Student: How does a binder grip a site made largely of beta strands, where greasy side chains lie among hydroxyls, positive charges and backbone groups that need hydrogen bonds? That is the problem posed by the conjugal transfer protein TrbH from Gammaproteobacteria.

The target is: MKTIIMGLLLLLSGCASYQPDEYGNYNDVILTPSESRVIASDVARFLRKTDSAKRIVNINHDNSAFATTLISTLRQMGIGVSVNNPDTYLNMHYRLTALNPTQFYMTASFNDGRHFSRIWAISNNQLIPLPSRTAFGGTYE

The starting 65-residue minibinder is: ESRRERIYAEHDKIFMKYAEKIFKVMLSDSEEDKKKYKKYLQQEKDDFFKFAEKYGVEGEFEVLN

Predicted complex (target, then binder):
């Protein structure tokens, strides 16, 4: 039973599990409203750090509980958010991908080429983030 | 576009490679596991920046609480 999770993750990565919905997003994880706010707050902190708060972020979405929580949390934290609008804004697509029953991968991709990601674990009804967060791509000009 | 997808996939492999190792030791009080925790984070950081250099992308690596 050792290293099974890494092998399983490689198999999932090879199976075109990245089929987005019609809005360009993916969510394979059931989160409570409180958990969704934690994830959304992490996204908001990343956006504020990169000075992207000066730009309106557009999120096309399916009106899911996660999507509406994400949008409201971003707005509460001072991020301008438009919804289901044309390509004149910075477009963000999110992906929540289950890695196993207790761990999931969160990514955000932007139409300027930026990508950031973090892995989270669910333990005792609490989200525990992997302490590392990576970002790459895009411009920081 | 397929280049960008390959870059994302390669990054994800690095991140996933260390995730289970880090989760196993990050909450331990053992001095051995505390040393492993710091080692795994450093190895992840090193591999991330090797990836960034290989693909010519500008990267940022943060350790958050």
């Amino acid at each position: 039973m050792k290293t099974i999770i890494m092998g399983l993750l490689l198999l999932l990565s090879g199976c075109a599990s990245y089929q987005p919905d019609e809005y360009g997003n993916y969510n394979d994880v059931i989160l409570t409203p409180s958990e969704s706010r934690v994830i959304a707050s992490d996204v908001a902190r990343f956006l504020r750090k990169t000075d992207s708060a000066k730009r309106i972020v557009n999120i096309n979405h399916d009106n899911s509980a996660f999507a509406t929580t994400l949008i409201s949390t971003l707005r509460q934290m001072g991020i301008g958010v438009s919804v289901n609008n044309p390509d004149t804004y910075l477009n963000m697509h999110y992906r929540l991908t289950a890695l196993n029953p207790t761990q999931f991968y969160m990514t955000a991709s932007f139409n300027d080429g930026r990508h950031f990601s973090r892995i989270w674990a669910i333990s005792n009804n609490q989200l525990i983030p992997l302490p590392s967060r990576t970002a790459f791509g895009g411009t920081y000009e | 576009e397929s280049r960008r997808e390959r870059i994302y996939a390669e990054h994800d492999k690095i991140f996933m490679k260390y995730a289970e190792k880090i989760f196993k030791v990050m909450l331990s009080d053992s001095e051995e596991d505390k040393k492993k925790y710091k080692k795994y984070l450093q190895q992840e950081k090193d591999d991330f920046f090797k990836f960034a250099e290989k693909y010519g992308v500008e990267g940022e690596f943060e350790v958050l609480n």

Tutor: The binder lays two helices against the site and pairs a short strand with the target's backbone. All the structures and binding outcomes here come from computation rather than measurement.

Student: With the starting design as the baseline, is the I7Q variant worth pursuing for binding?

Tutor: Not for binding, which is predicted to stay about the same. Isoleucine and glutamine at this spot on the first helix both only graze target F136, so there seems little to gain or lose.

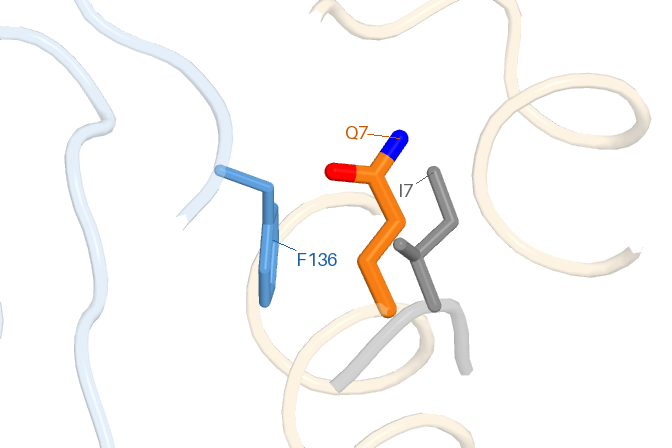
Binder change I7Q beside target F136, with the old side chain gray, the new one orange and target residues blue. Only one of the repeated predictions is pictured each time, with dashes for its possible hydrogen bonds; the text counts only contacts that most of the models share.

Student: True or false: E60P with L64K would boost predicted affinity.

Tutor: False; it is expected to fall sharply. Binder E60 and L64 make backbone hydrogen bonds with target A135 and P131, respectively. The variant has no reliable pose, so I can only infer causes: proline lacks the amide hydrogen used in strand pairing, and lysine brings positive charge toward target R118 and R133.

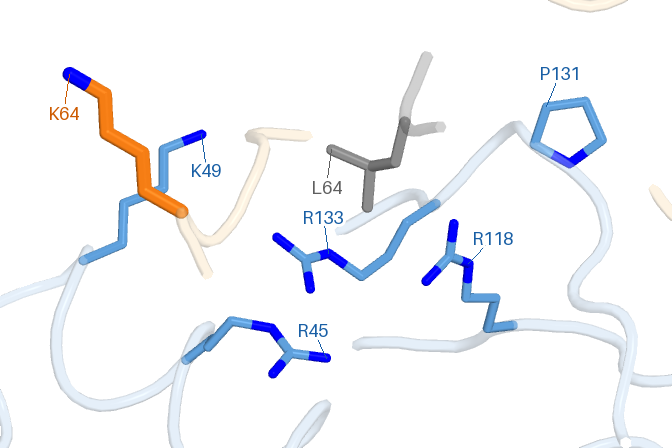
L64K, laid onto the earlier design's pose, near target R118, P131 and R133.

Student: Is binding diminished in the variant with F51Q and L64P?

Tutor: Yes, the prediction is weaker binding. Binder F51, on the second helix, rests against target F136, which glutamine hardly reaches. Proline in the binder's tail loses the backbone bond to target P131 and most of the packing against R118 and R133. Either loss could be responsible.

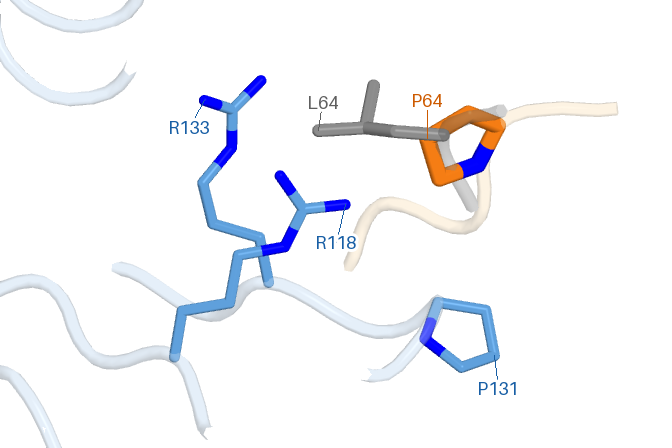
L64P with target R118, P131 and R133.

Student: Is complex formation favoured or disfavoured by F15M?

Tutor: Favoured, in the model, and this becomes the baseline. On the first helix, phenylalanine covers a broad target patch including Y105, I119, L130 and T134, while methionine keeps only T134. Elsewhere, some packing with target I119 and L130 goes, but binder D12 gains a salt bridge to target R95, and binder A19's backbone bonds to target Q103. Perhaps the flexible side chain lets the helix settle differently.

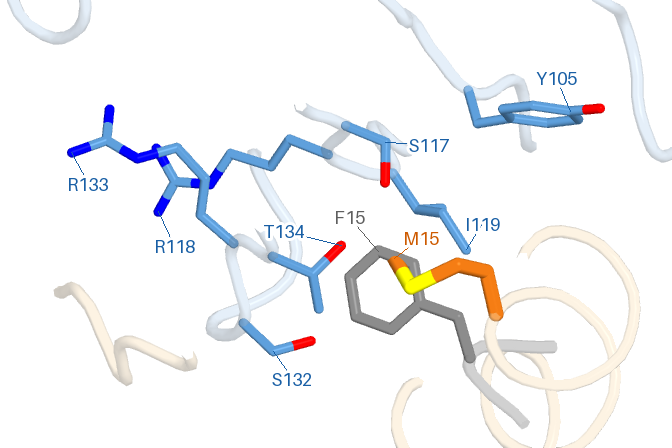
F15M among target Y105, S117, I119 and T134.

Student: Is the Y8E variant worth pursuing?

Tutor: Not for binding; the prediction hardly moves, and the baseline stays. Tyrosine on the first helix touches target S109, H115 and F136, while glutamate retains just H115. New contacts, including a hydrogen bond from binder R4 to the backbone of target F110, may compensate.

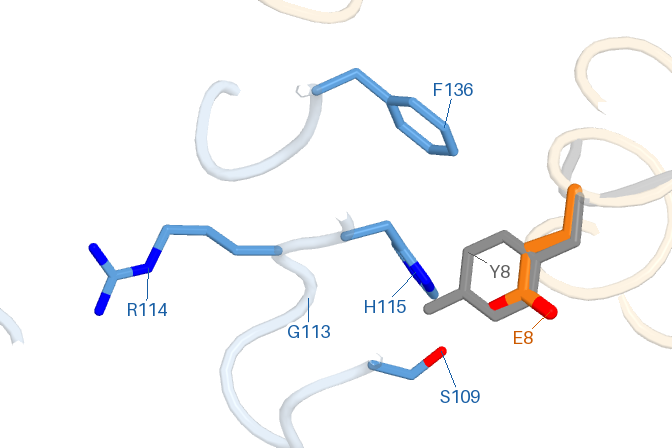
Y8E near target S109, H115 and F136.

Student: True or false: H11Y with E62D would raise predicted affinity.

Tutor: False; computed affinity drops steeply, and no dependable pose emerges. Binder H11, on the first helix, hydrogen bonds to target T134, while binder E62, on the strand, forms salt bridges with target K49 and R133. Tyrosine may be too bulky, or aspartate too short.

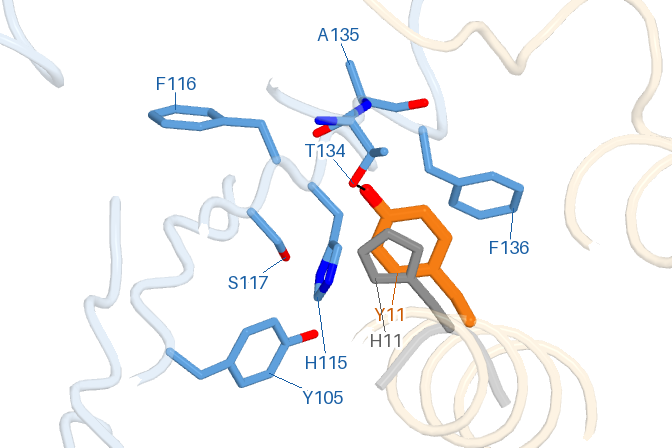
H11Y with target Y105, S117, T134 and F136.

Student: Is binding diminished with M16F and F61Y together?

Tutor: No, it is predicted to be enhanced, and both join the baseline. Binder position 16, on the first helix, still meets target L99 and Y105, and strand position 61 still meets target S132 and T134. A ring may fit better beside Y105, but the unchanged contacts don't explain the gain or assign the credit.

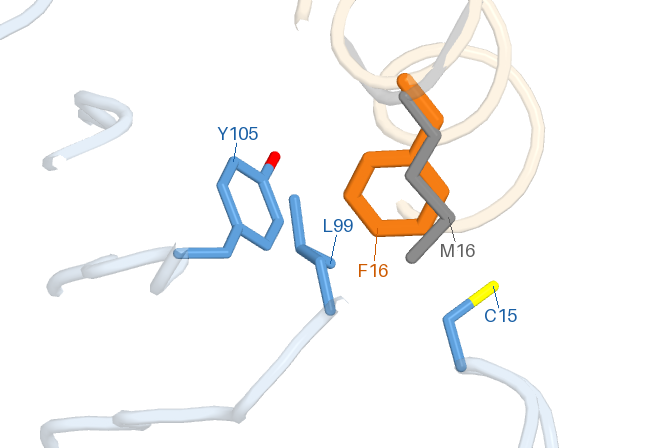
M16F beside target L99 and Y105.

Student: Do F16W and E20K favour or disfavour the complex?

Tutor: They strongly disfavour it, by prediction. Tryptophan keeps target L99 but loses Y105. Further along that helix, glutamate's faint contact with target N100 and Q103 disappears with lysine, and binder A19 loses its bond to Q103. An oversized ring could be shifting the helix, though the charge reversal may also matter.

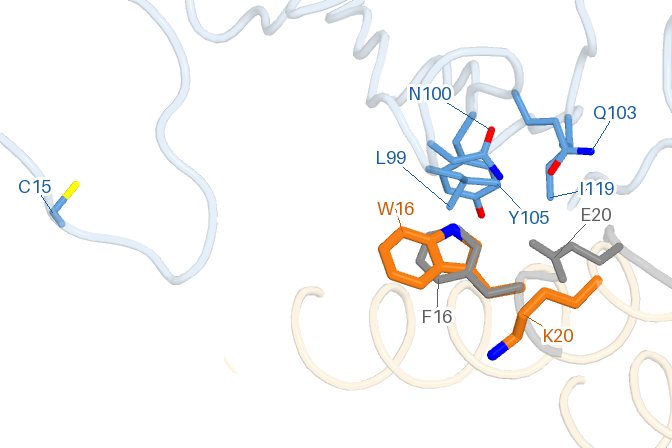
F16W and E20K near target L99, N100, Q103 and Y105.

Student: Is the variant with H11Y and F51E worth pursuing?

Tutor: No, it is predicted to bind far worse. Tyrosine still lies against target T134 and F136 but lacks histidine's hydrogen bonds to target Y105 and T134. Glutamate gives up phenylalanine's contact with F136, and the bridge from binder D12 to target R95 also goes. Both polar and greasy losses plausibly contribute.

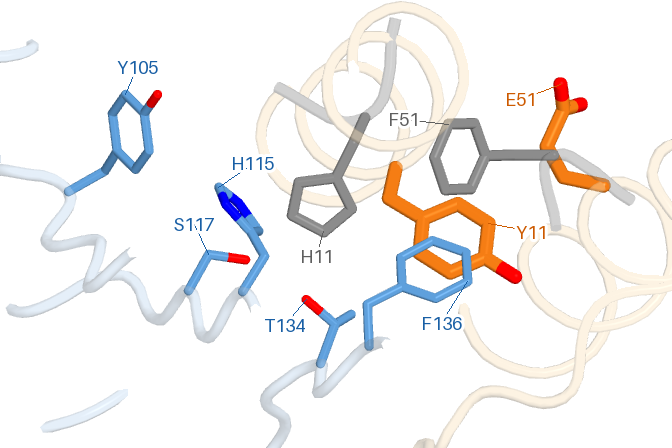
H11Y and F51E with target Y105, T134 and F136.

Student: True or false: Y8E with H11N would boost predicted affinity.

Tutor: True, modelled affinity rises, and both are carried forward. Glutamate leaves target F136 but keeps H115 and hydrogen bonds to S109. Asparagine preserves histidine's bonds to target Y105 and T134 and adds S117. A compact amide, both donor and acceptor, seems suited to these hydroxyls. Y8E alone being neutral points toward asparagine, but that comparison uses an earlier baseline, and the changes may cooperate.

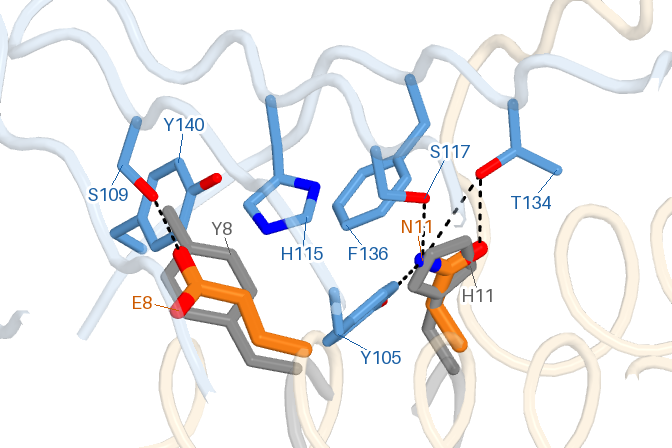
H11N and Y8E among target Y105, S109, H115, S117 and T134.

Student: Is binding diminished in the E20D variant?

Tutor: No, predicted binding is essentially undiminished, and the baseline stands. Both acids merely brush target Q103, so shortening the side chain apparently costs little.

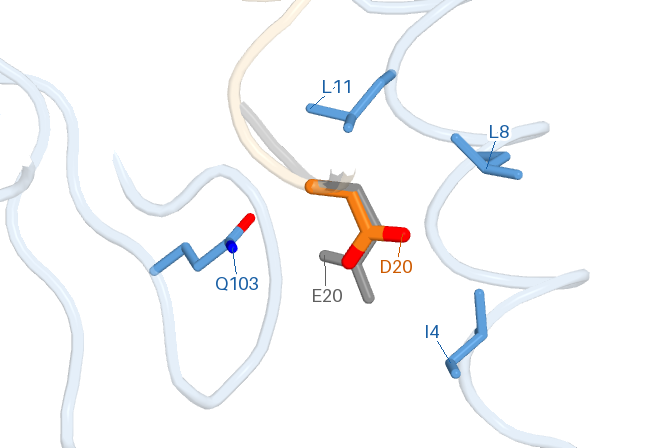
E20D near target Q103, with the old binder laid onto the new pose.

Student: Is complex formation favoured or disfavoured by M26G with E62V?

Tutor: Disfavoured, in the prediction. Glycine removes the binder loop's methionine contact with target L130 and P131. Valine keeps the backbone bond to target R133 but cannot form glutamate's salt bridges with K49 and R133. The cost could come from lost packing, lost charge pairing or both.

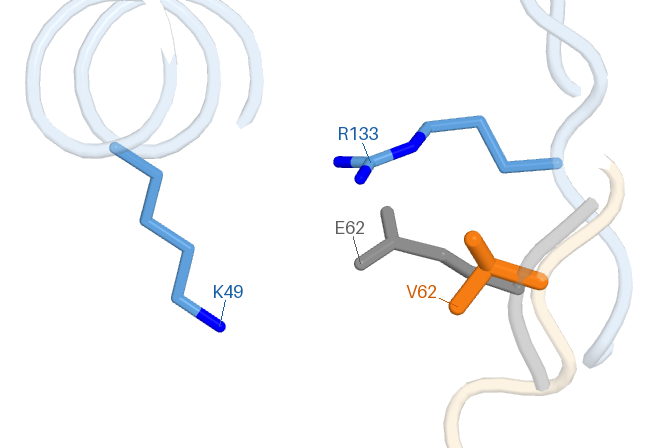
E62V beside target K49 and R133.

Student: Is E20N with L64D worth pursuing?

Tutor: Not for binding, which is computed to be about level, so neither is kept. Asparagine turns a faint contact with target Q103 into a hydrogen bond. Aspartate trades leucine's packing against target R118 and R133 for salt bridges, keeping the backbone bond to P131. Such polar gains may only repay the cost of shedding water.

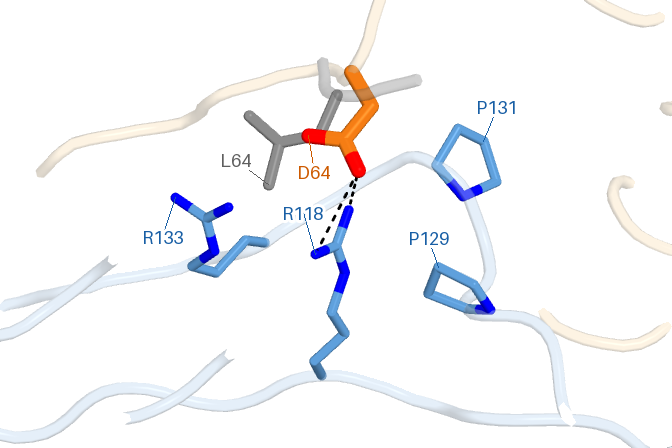
L64D with target R118, P131 and R133.

Student: True or false: R4S with F23L would increase predicted affinity.

Tutor: False; it is expected to stay about level, leaving the baseline alone. Early in the first helix, serine loses arginine's contact with target Y140. At the far end, leucine keeps target A121 and exchanges S123 for Q103. Both positions seem tolerant, unless the effects cancel.

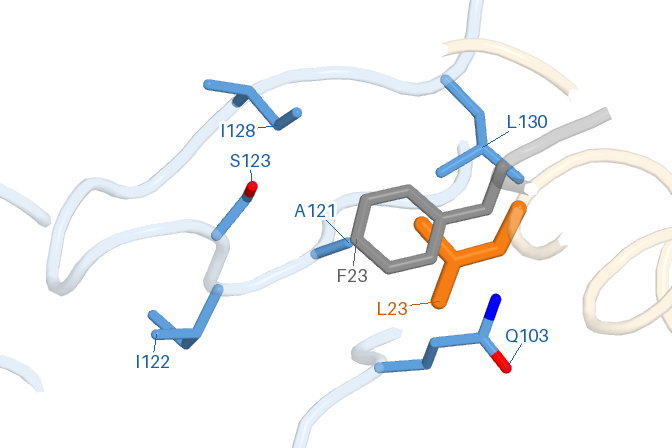
F23L among target Q103, A121 and S123.

Student: Is binding diminished with M15E and E62R?

Tutor: Yes, it is modelled as weaker. Glutamate at binder position 15 hydrogen bonds to target S117 and T134, but loses methionine's current packing with R118 and I119 and may partly bury a charge. Arginine keeps the backbone pairing but puts positive charge beside target K49 and R133, where glutamate offers attraction. Either could hurt.

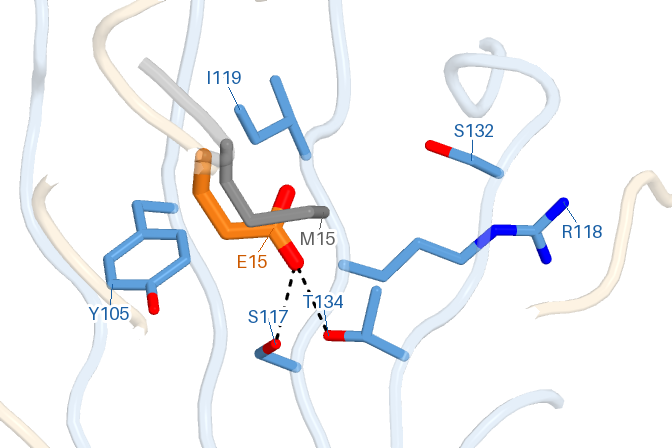
M15E with target Y105, S117, R118, I119 and T134.

Student: Does E44I favour or disfavour the complex?

Tutor: It is predicted to disfavour it strongly. Glutamate on the second helix hydrogen bonds to target S132, while isoleucine can only lean against it. Contacts also shift around binder F23, M26 and L64. Since this change comes alone, it suggests that the polar link helps position the binder.

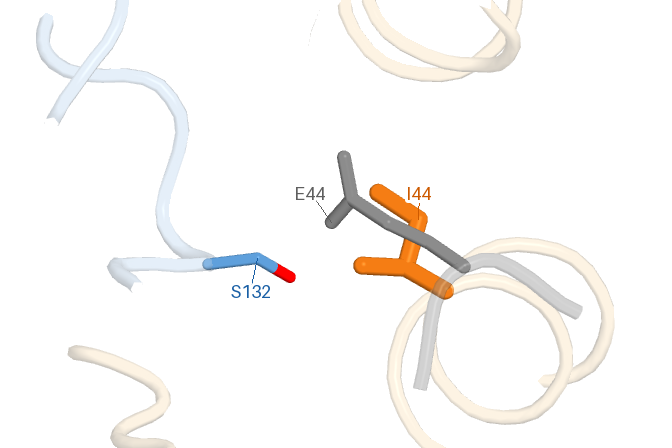
E44I beside target S132.

Student: Is the E58S variant worth pursuing?

Tutor: Not for binding; the prediction is much the same, and the baseline keeps glutamate. Both residues pair with target G137 through the strand backbone. Serine adds a hydrogen bond to the backbone of target G138, without evident benefit.

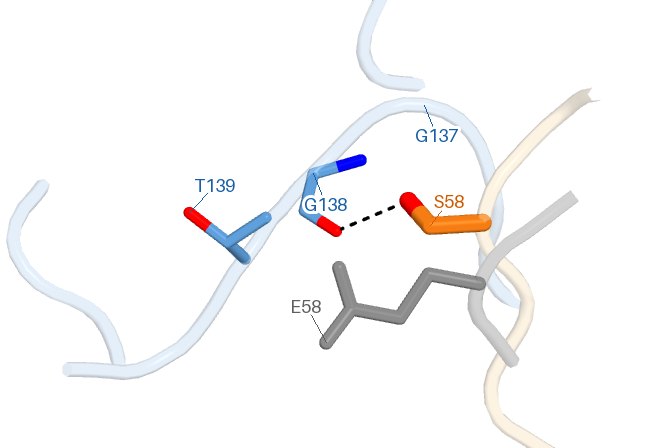
E58S near target G137, G138 and T139.

Student: True or false: F48S with E58Q would boost predicted affinity.

Tutor: False; computed affinity goes down. Binder F48, on the second helix, covers target T134 and F136, while serine scarcely reaches T134. Binder N11 also loses its bonds to target Y105 and T134. Glutamine keeps the backbone bond to target G137, so the missing ring is the likelier cause, though it isn't tested alone.

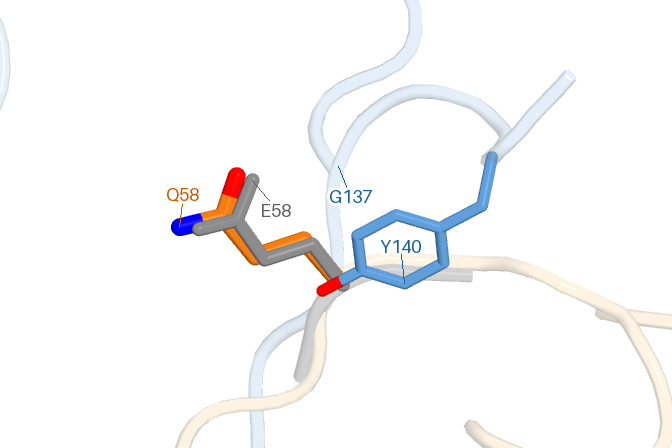
E58Q with target G137 and Y140.

Student: Is binding diminished in the F23I variant?

Tutor: No, it is predicted to be about the same, and the change isn't adopted. Isoleucine keeps target A121 and swaps S123 for Q103 and L130, while binder M26 loses target P131. This patch appears to accept several greasy shapes.

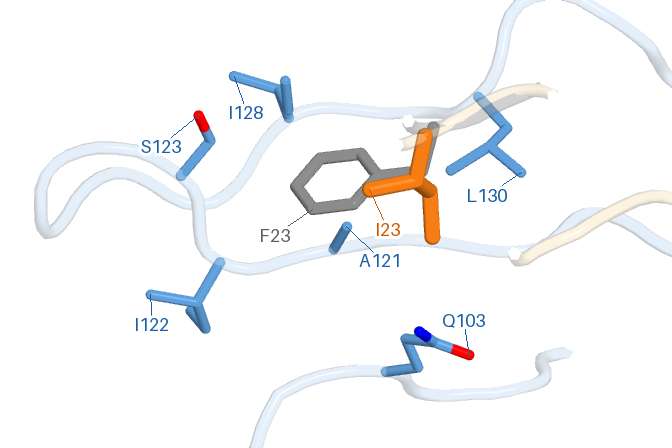
F23I among target Q103, A121, S123 and L130.

Student: Which design comes out best overall?

Tutor: The one carrying Y8E, H11N, F15M, M16F and F61Y. It is predicted to bind far better than the start, with a confidently modelled interface.

Its sequence is: ESRRERIEAENDKIMFKYAEKIFKVMLSDSEEDKKKYKKYLQQEKDDFFKFAEKYGVEGEYEVLN

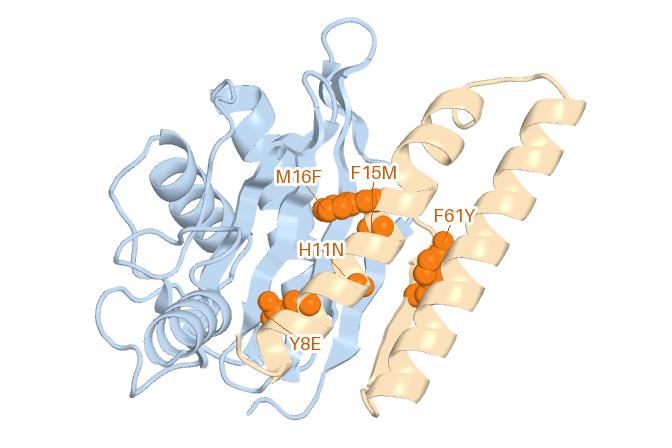
The whole final complex, with the target pale blue, the binder pale orange and side chains that differ from the start as orange spheres.

Student: So what does this target want from a binder?

Tutor: The predictions favour polar partners for its hydroxyls: binder N11 among target Y105, S117 and T134, and binder E44 at target S132. Around these they favour fitted hydrophobic groups, with flexible methionine at binder position 15, binder F16 against target L99 and Y105, and binder F48 and F51 over target F136. They also favour an intact paired strand, with binder Y61 over target S132 and T134 and an acidic binder E62 facing target K49 and R133.

Binder positions 7, 8, 23 and 58 look tolerant of the changes tried. The clearest thing to avoid is isoleucine in place of binder E44. Judging less surely from paired changes, the predictions also discourage proline in the binder's strand or tail, bulkier rings at 11 and 16, charge at 15, removing the rings at 48 and 51, and positive charge facing the target's lysine and arginines.